# Mutations in a helical minibinder against a DUF2147 domain

A phenylalanine in a target loop, close to a strand bearing two acidic side chains, is the most distinctive residue of this site. The target is a DUF2147 domain-containing protein from Cellvibrionaceae, and the binder is a 93-residue helical minibinder. All structures and all gains or losses in binding are computational predictions, untested by experiment.

Target sequence: MVHCQQSIPNIITKEKNMRSIKTLAWAALIALSASTQANDEVLGQWNTLDRFGEPESLVELYREGDTLQGKIIKLYDPAKQNAVCEECFDHRENQPIAGLVFITGLESAGDQWVNGTVLDPETGSEYDCKLWLDGDTLKLKAGFGFIAQTREWSRAAD

Starting binder: QELLERLRKEFKEINKTFREEMKEEAKRKKKKGDDELFTEKFMKKFYKAYKKLRKAYKKARKRLQKNPSDGGLASAISELDRTLDEVIRSIRQ

Folding the sequences together gives this model.
């Protein structure tokens, strides 16, 4: 009774259901986007912080259709002004880090933006991400499911 | 070159698969999700595995540049898939 049969039917059924569920899940996420207007407070310019708590970059969060995107506006270290994404492997390969779209695919869900992707331009690695506001602080959680690290961004003065 | 762009697209799909497998591995370790030391250790394993994938991609791209052919592309993709399997096994134990 070693019975890989249970795995096989479940996998096949799951794939059919996952296609239908994925379609319905997107529709359900669209329906939940009724709270999207509450989430628009994240839009605008934010300072990312280095490991010492000093401003590292200025980024902008903005809408692209129904999703939220993030772009690096500039790097505060003058020595990195002309830095490029050397380790990027897609269309961002060797593109200037200033102006680089590094956060994509975030979907509105209640008071959070979820299911996004964030690129680390120094390593070329990508992580799942979500973000939300905690008071005046933006929280960006990046990683894989429950195993992730949270960074705090401050709104840029202007 | 179009073959290099096809290889790049395939590596993008490999990275997508890798990230999904990292999410599944994180689910298997759910009881340690809030442990800072465990999280750092897990992310370090990810960084190591990702670097191996990236290095394999760079090598495959260079070889395809020197010898562009449909057979070379297929071989490059096969080697990337093998590397993906290797790093997933490493992440799992």

Binder helix 1 runs past target F89, the acidic pair E126 and D128, and that phenylalanine, F144. Helix 2 meets target I147 and the G124–Y127 strand. Each trial mutates the baseline, the best design so far, and is compared with it. Mutations always refer to the binder.

## Trial 1: K23E and K29A

With K23E and K29A in helix 1, predicted affinity falls. Binder K23 lies against target F144 and forms a salt bridge with D128, whereas E23 brings a negative charge near that aspartate. Position 29 has no stable contact either way, so repulsion is the likelier cause. Both mutations are dropped.

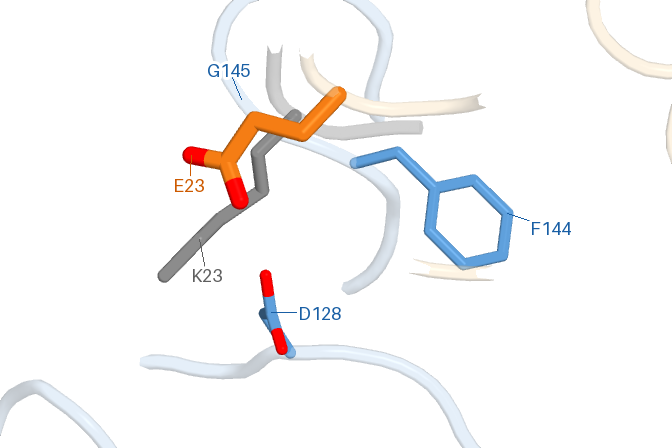
K23E near target D128 and F144, with the old side chain gray, the new one orange and target residues blue. The close-ups each come from a single predicted structure, whose polar contacts are dashed; the discussion ignores those that don't recur across predictions.

## Trial 2: F11V and R54Y

The F11V, R54Y variant underperforms in silico and is set aside. In helix 1, the smaller valine still touches target F89. In helix 2, Y54 keeps the arginine's contact with target E87, reaches F89 and hydrogen-bonds to the E86 backbone, but binder K58 loses its salt bridge to E87. Less positive charge beside this acidic loop, or less surface against F89, could be responsible.

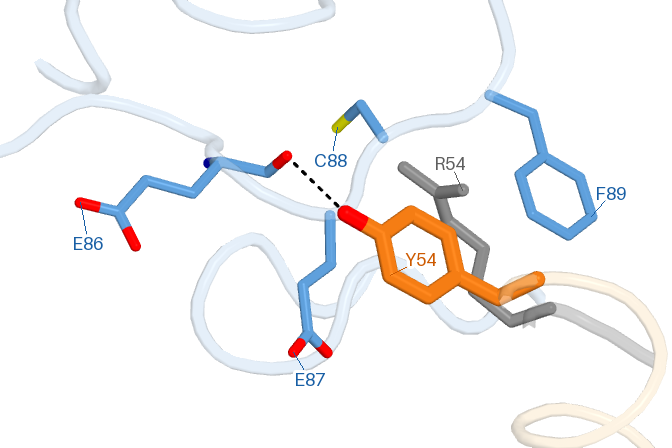
R54Y beside target E86, E87 and F89.

## Trial 3: R8H, F42V and Y50R

Combining R8H, F42V and Y50R reduces predicted binding, so the baseline stands. H8 only grazes target F89 and D90, losing the arginine's hydrogen bond to the F89 backbone, while V42 still meets I147. R50 trades a hydrogen bond to the target G124 backbone for bonds to S125 and Y127. Binder F46 loses contact with both, suggesting that the new polar bonds come at the expense of packing.

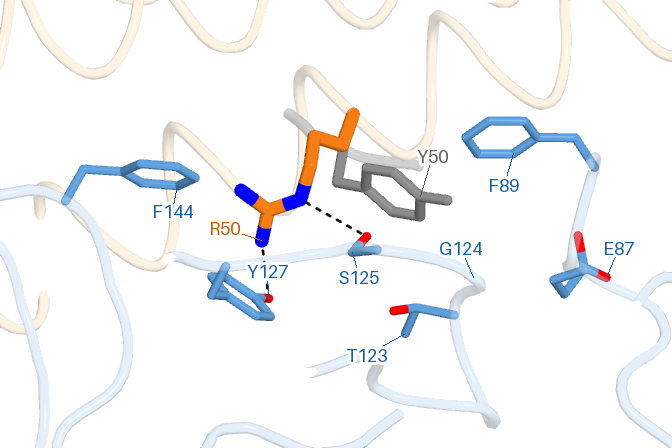
Y50R among target G124, S125 and Y127.

## Trial 4: F11Y, F38Y and F42Y

F11Y, F38Y and F42Y leave predicted binding essentially unchanged and are not retained. Each adds a hydroxyl to a ring. Y11 stays on target F89 and Y42 on I147, but Y38 loses its hold on I147. Gains and losses elsewhere may offset each other: binder M43, for example, leaves target F144 and meets I147.

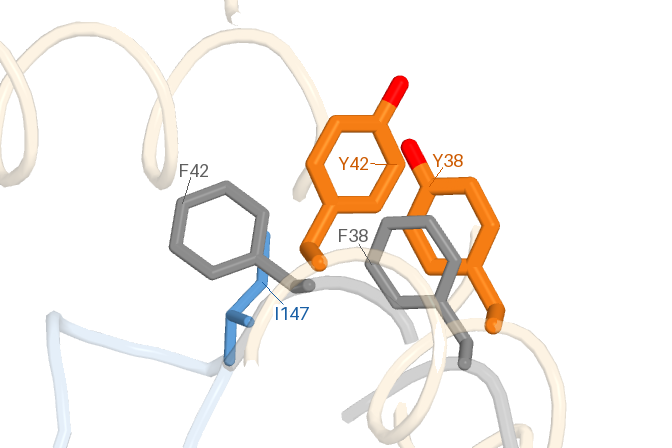
F42Y and F38Y near target I147, with the old binder overlaid on the new pose.

## Trial 5: K66R

After K66R, predicted affinity is about the same, and the lysine stays. Neither side chain at this helix 2 position makes a lasting target contact. Binder K30 picks up target F146, as in several unrelated variants, so that contact alone says little.

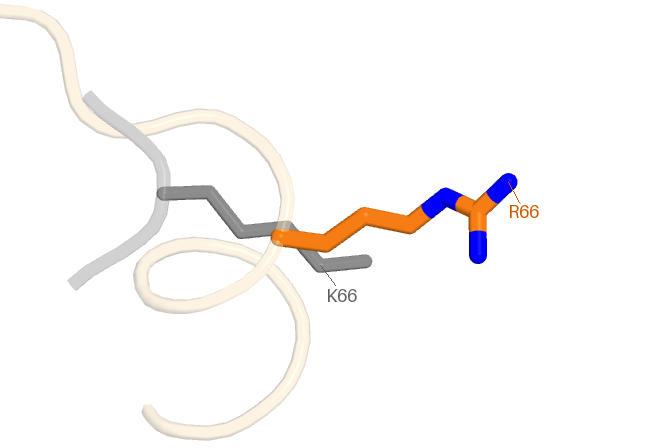
K66R, with no target residue close enough to be drawn.

## Trial 6: K23R

K23R raises predicted affinity and enters the baseline. Like lysine, arginine forms a salt bridge with target D128 and rests against F144. Its broad, flat guanidinium group plausibly serves a carboxylate and a neighbouring ring better than a small ammonium group does. Elsewhere, binder Y50 gains target F89 and K30 gains F146, while M43 loses F144.

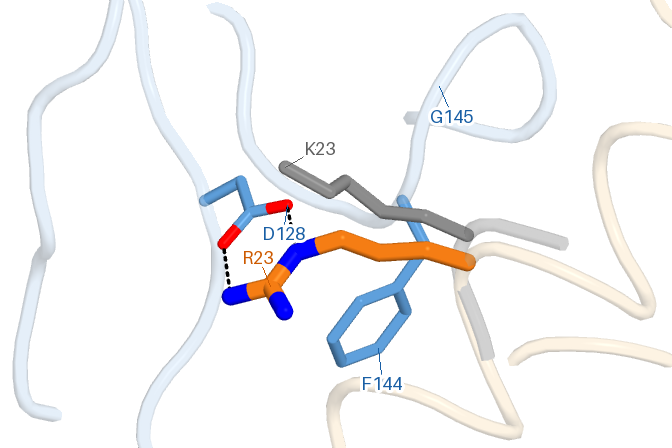
K23R beside target D128 and F144.

## Trial 7: R8K, A26Y and Y50Q

With R8K, A26Y and Y50Q, predicted affinity falls sharply, and the variant is discarded. It cannot be docked reliably, so only the old contacts offer clues. Binder R8 is by now marginal, but A26 sits against target F144 and I147, where tyrosine may not fit. Y50Q also removes a ring that spans target F89, G124 and S125.

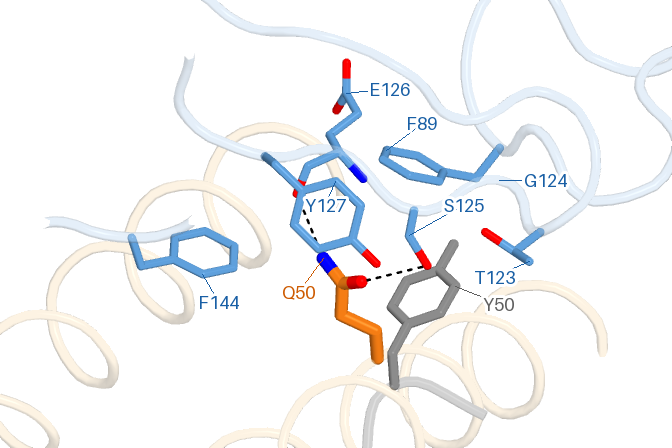
Y50Q near target F89, G124 and S125.

## Trial 8: T39G

T39G alone greatly reduces predicted binding and is rejected. At the start of helix 2, threonine nestles against target I147 and A148, whereas glycine scarcely reaches I147. Binder A26 also loses target F144, and Y50 loses F89. The missing side chain, perhaps with glycine's tendency to loosen helices, appears to unsettle more than its own patch.

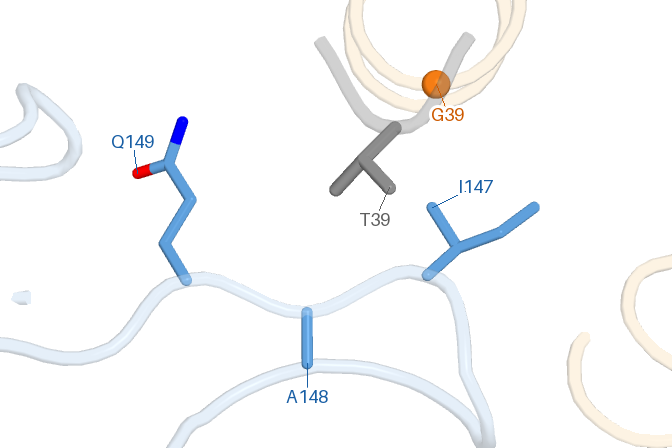
T39G beside target I147 and A148.

## Trial 9: R19W and F38L

The R19W, F38L variant underperforms badly in silico and is not kept. Its placement on the target is uncertain. In the baseline, binder R19 forms salt bridges with target E126 and D128 and touches F144, while F38 meets I147. Tryptophan cannot supply that charge pairing, a plausible explanation, although the smaller L38 may contribute.

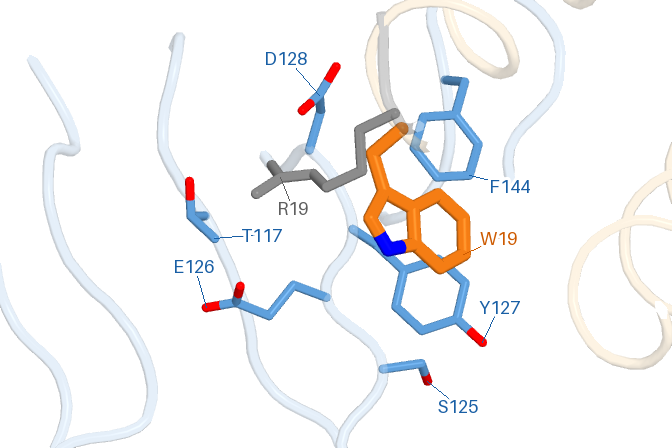
R19W near target E126, D128 and F144, with the variant overlaid on the earlier pose.

## Trial 10: E40L and Y50K

For E40L with Y50K, predicted binding is strongly reduced, and both are dropped. Binder position 40 only brushes target Q149 before and after. K50 keeps target S125 but loses the tyrosine's contacts with F89 and G124, including the backbone hydrogen bond. A flexible, charged chain probably covers this surface less well than a ring.

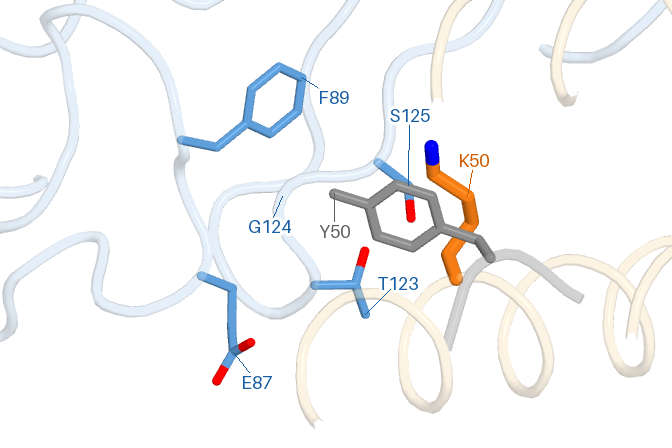
Y50K near target F89, G124 and S125.

## Trial 11: R19Y, R23M and K29Y

R19Y, R23M and K29Y produce a steep fall in predicted affinity, leaving the baseline in place. No dependable binding arrangement emerges. Binder K29 is only at the fringe of target I147, whereas the arginines pair with E126 and D128 and lie against F144. Neutralizing both is the likeliest problem, since the replacements can offer packing but no salt bridges.

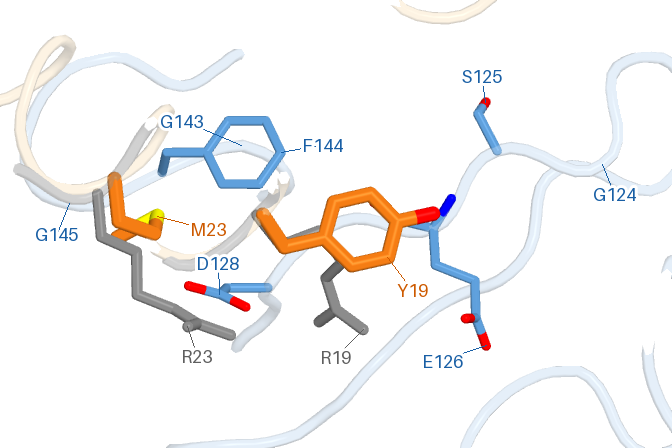
R19Y and R23M near target E126, D128 and F144, with the variant overlaid on the earlier pose.

## Trial 12: F11Y, K12G and Y47F

The variant carrying F11Y, K12G and Y47F underperforms in silico and is set aside. Y11 retains target F89, position 12 stays at its edge, and F47 retains the tyrosine's contact with target T123. Apart from binder Y50 losing F89, the contacts offer little explanation. Glycine may destabilize helix 1.

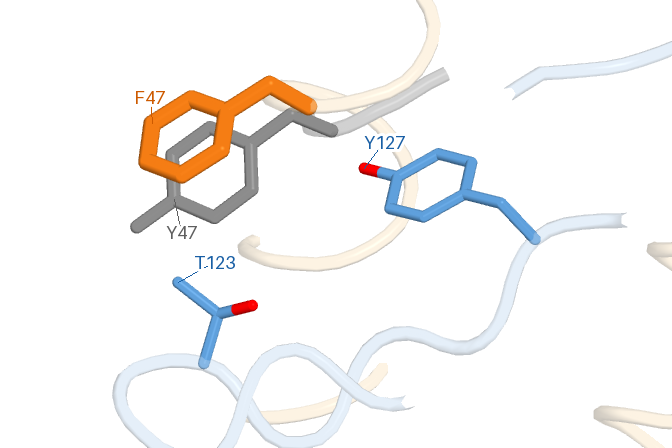
Y47F beside target T123 and Y127.

## Trial 13: R23H and F42Y

Predicted affinity with R23H and F42Y falls, and neither is adopted. H23 still touches target F144, but a hydrogen bond replaces the salt bridge to D128. Y42 keeps target I147, while binder F46 loses S125 and Y127. Because F42Y also appears in the neutral trial 4, the shorter, mostly uncharged histidine is the stronger suspect.

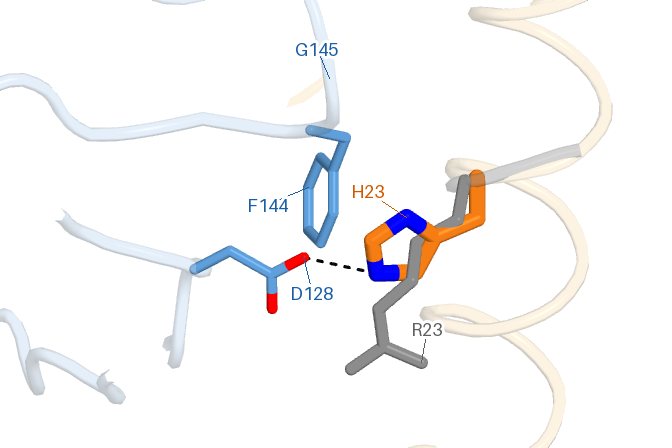
R23H beside target D128 and F144.

## Trial 14: R19K, R23M and M43Q

Under R19K, R23M and M43Q, predicted binding is greatly reduced, and the variant is rejected. K19 and M23 both touch target F144, but neither forms a salt bridge. In helix 2, Q43 hydrogen-bonds to target Q149 and meets I147, giving up the methionine's contacts with Y127 and G143. The binder shifts, and its M22 and A26 leave F144. Positive charge alone thus may not suffice at position 19, though the mutations cannot be separated.

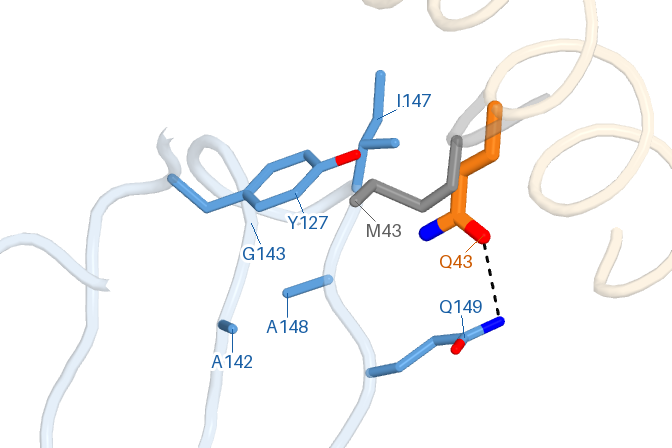
M43Q among target Y127, G143, I147 and Q149.

## Trial 15: E36D, F46Y and Y47P

Together, E36D, F46Y and Y47P improve predicted binding and join the baseline. Y46 preserves the ring's contacts with target S125, Y127 and F144 and adds a hydrogen bond to the E126 backbone. P47 still touches target T123, and position 36 makes no persistent contact either way. Binder F42 gains F144, Y50 moves its backbone hydrogen bond from target G124 to E87, and R19 loses its salt bridge to D128. The new hydroxyl is an attractive explanation, but proline, which usually disrupts helices, may also reshape helix 2.

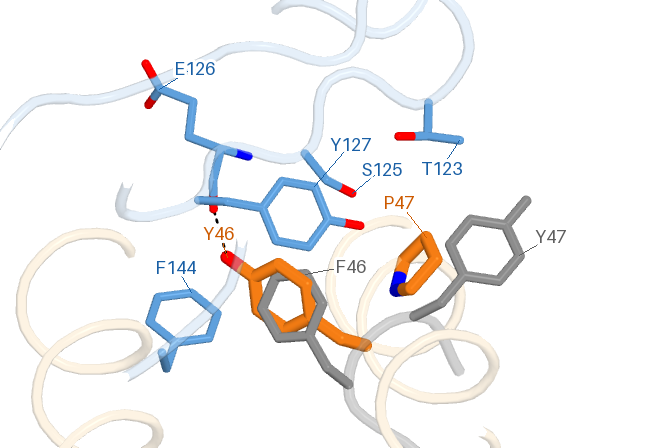
F46Y and Y47P near target T123, S125, E126, Y127 and F144.

## Trial 16: Y50F and S90E

The Y50F, S90E variant outperforms the baseline in silico and replaces it. F50 gives up the hydrogen bond to target E87 and the contact with T123, but keeps G124 and S125 and reaches F89. Binder R19 regains its salt bridge to target D128 and hydrogen-bonds to T117, while N15 bonds to E126. Position 90, in helix 3, has no regular target contact before or after. The ring at position 50 therefore seems to matter more than its hydroxyl, although an indirect effect of E90 is possible.

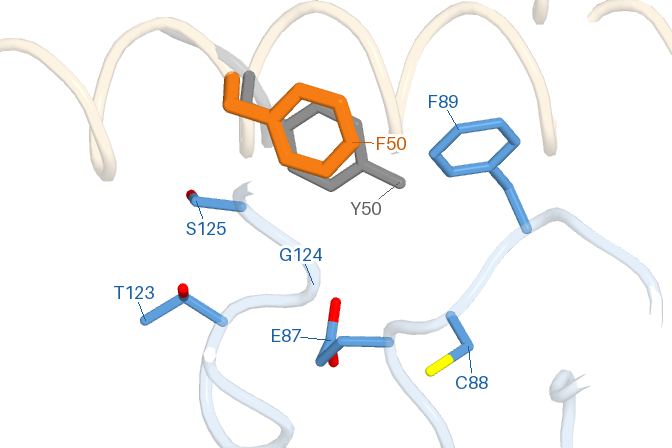
Y50F among target F89, G124 and S125.

## The resulting design

The best design overall comes from trial 16 and carries K23R, E36D, F46Y, Y47P, Y50F and S90E. Its predicted affinity is far above that of the starting binder, and its interface is modelled with confidence.

Final binder: QELLERLRKEFKEINKTFREEMREEAKRKKKKGDDDLFTEKFMKKYPKAFKKLRKAYKKARKRLQKNPSDGGLASAISELDRTLDEVIREIRQ

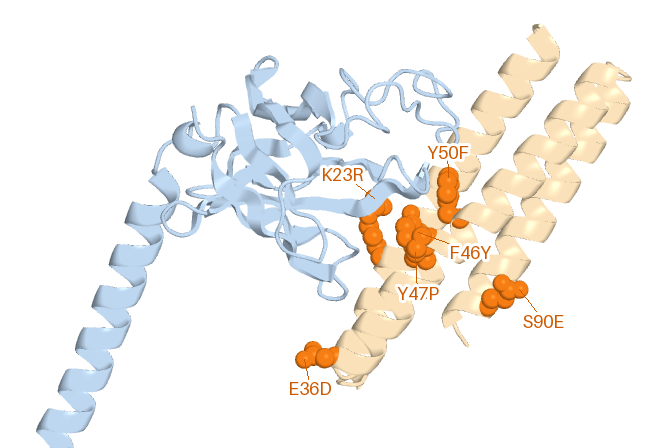
The whole final complex, with the target pale blue, the binder pale orange and side chains that differ from the start as orange spheres.

## What the predictions favor

The predictions favor arginines at binder positions 19 and 23, pairing with target E126 and D128 while lying against F144. Around target F144 and I147 they favor a largely nonpolar surface, supplied by binder M22, the small A26, F38, T39, F42 and M43. Threonine at 39 is strongly preferred to glycine.

Along the target G124–Y127 strand, the preferred side chains are aromatic: tyrosine at binder position 46, whose hydroxyl can reach the backbone, and phenylalanine at 50. The latter joins binder F11, K12 and N15 around target F89. Support for Y46, F50 and P47 comes only from combined mutations.

The changes to avoid are an acid facing target D128, loss of either central arginine, removal of the side chain at binder position 39, and flexible polar or charged residues in place of the ring at 50. In these models, new hydrogen bonds do not rescue variants that give up the central salt bridges or aromatic packing.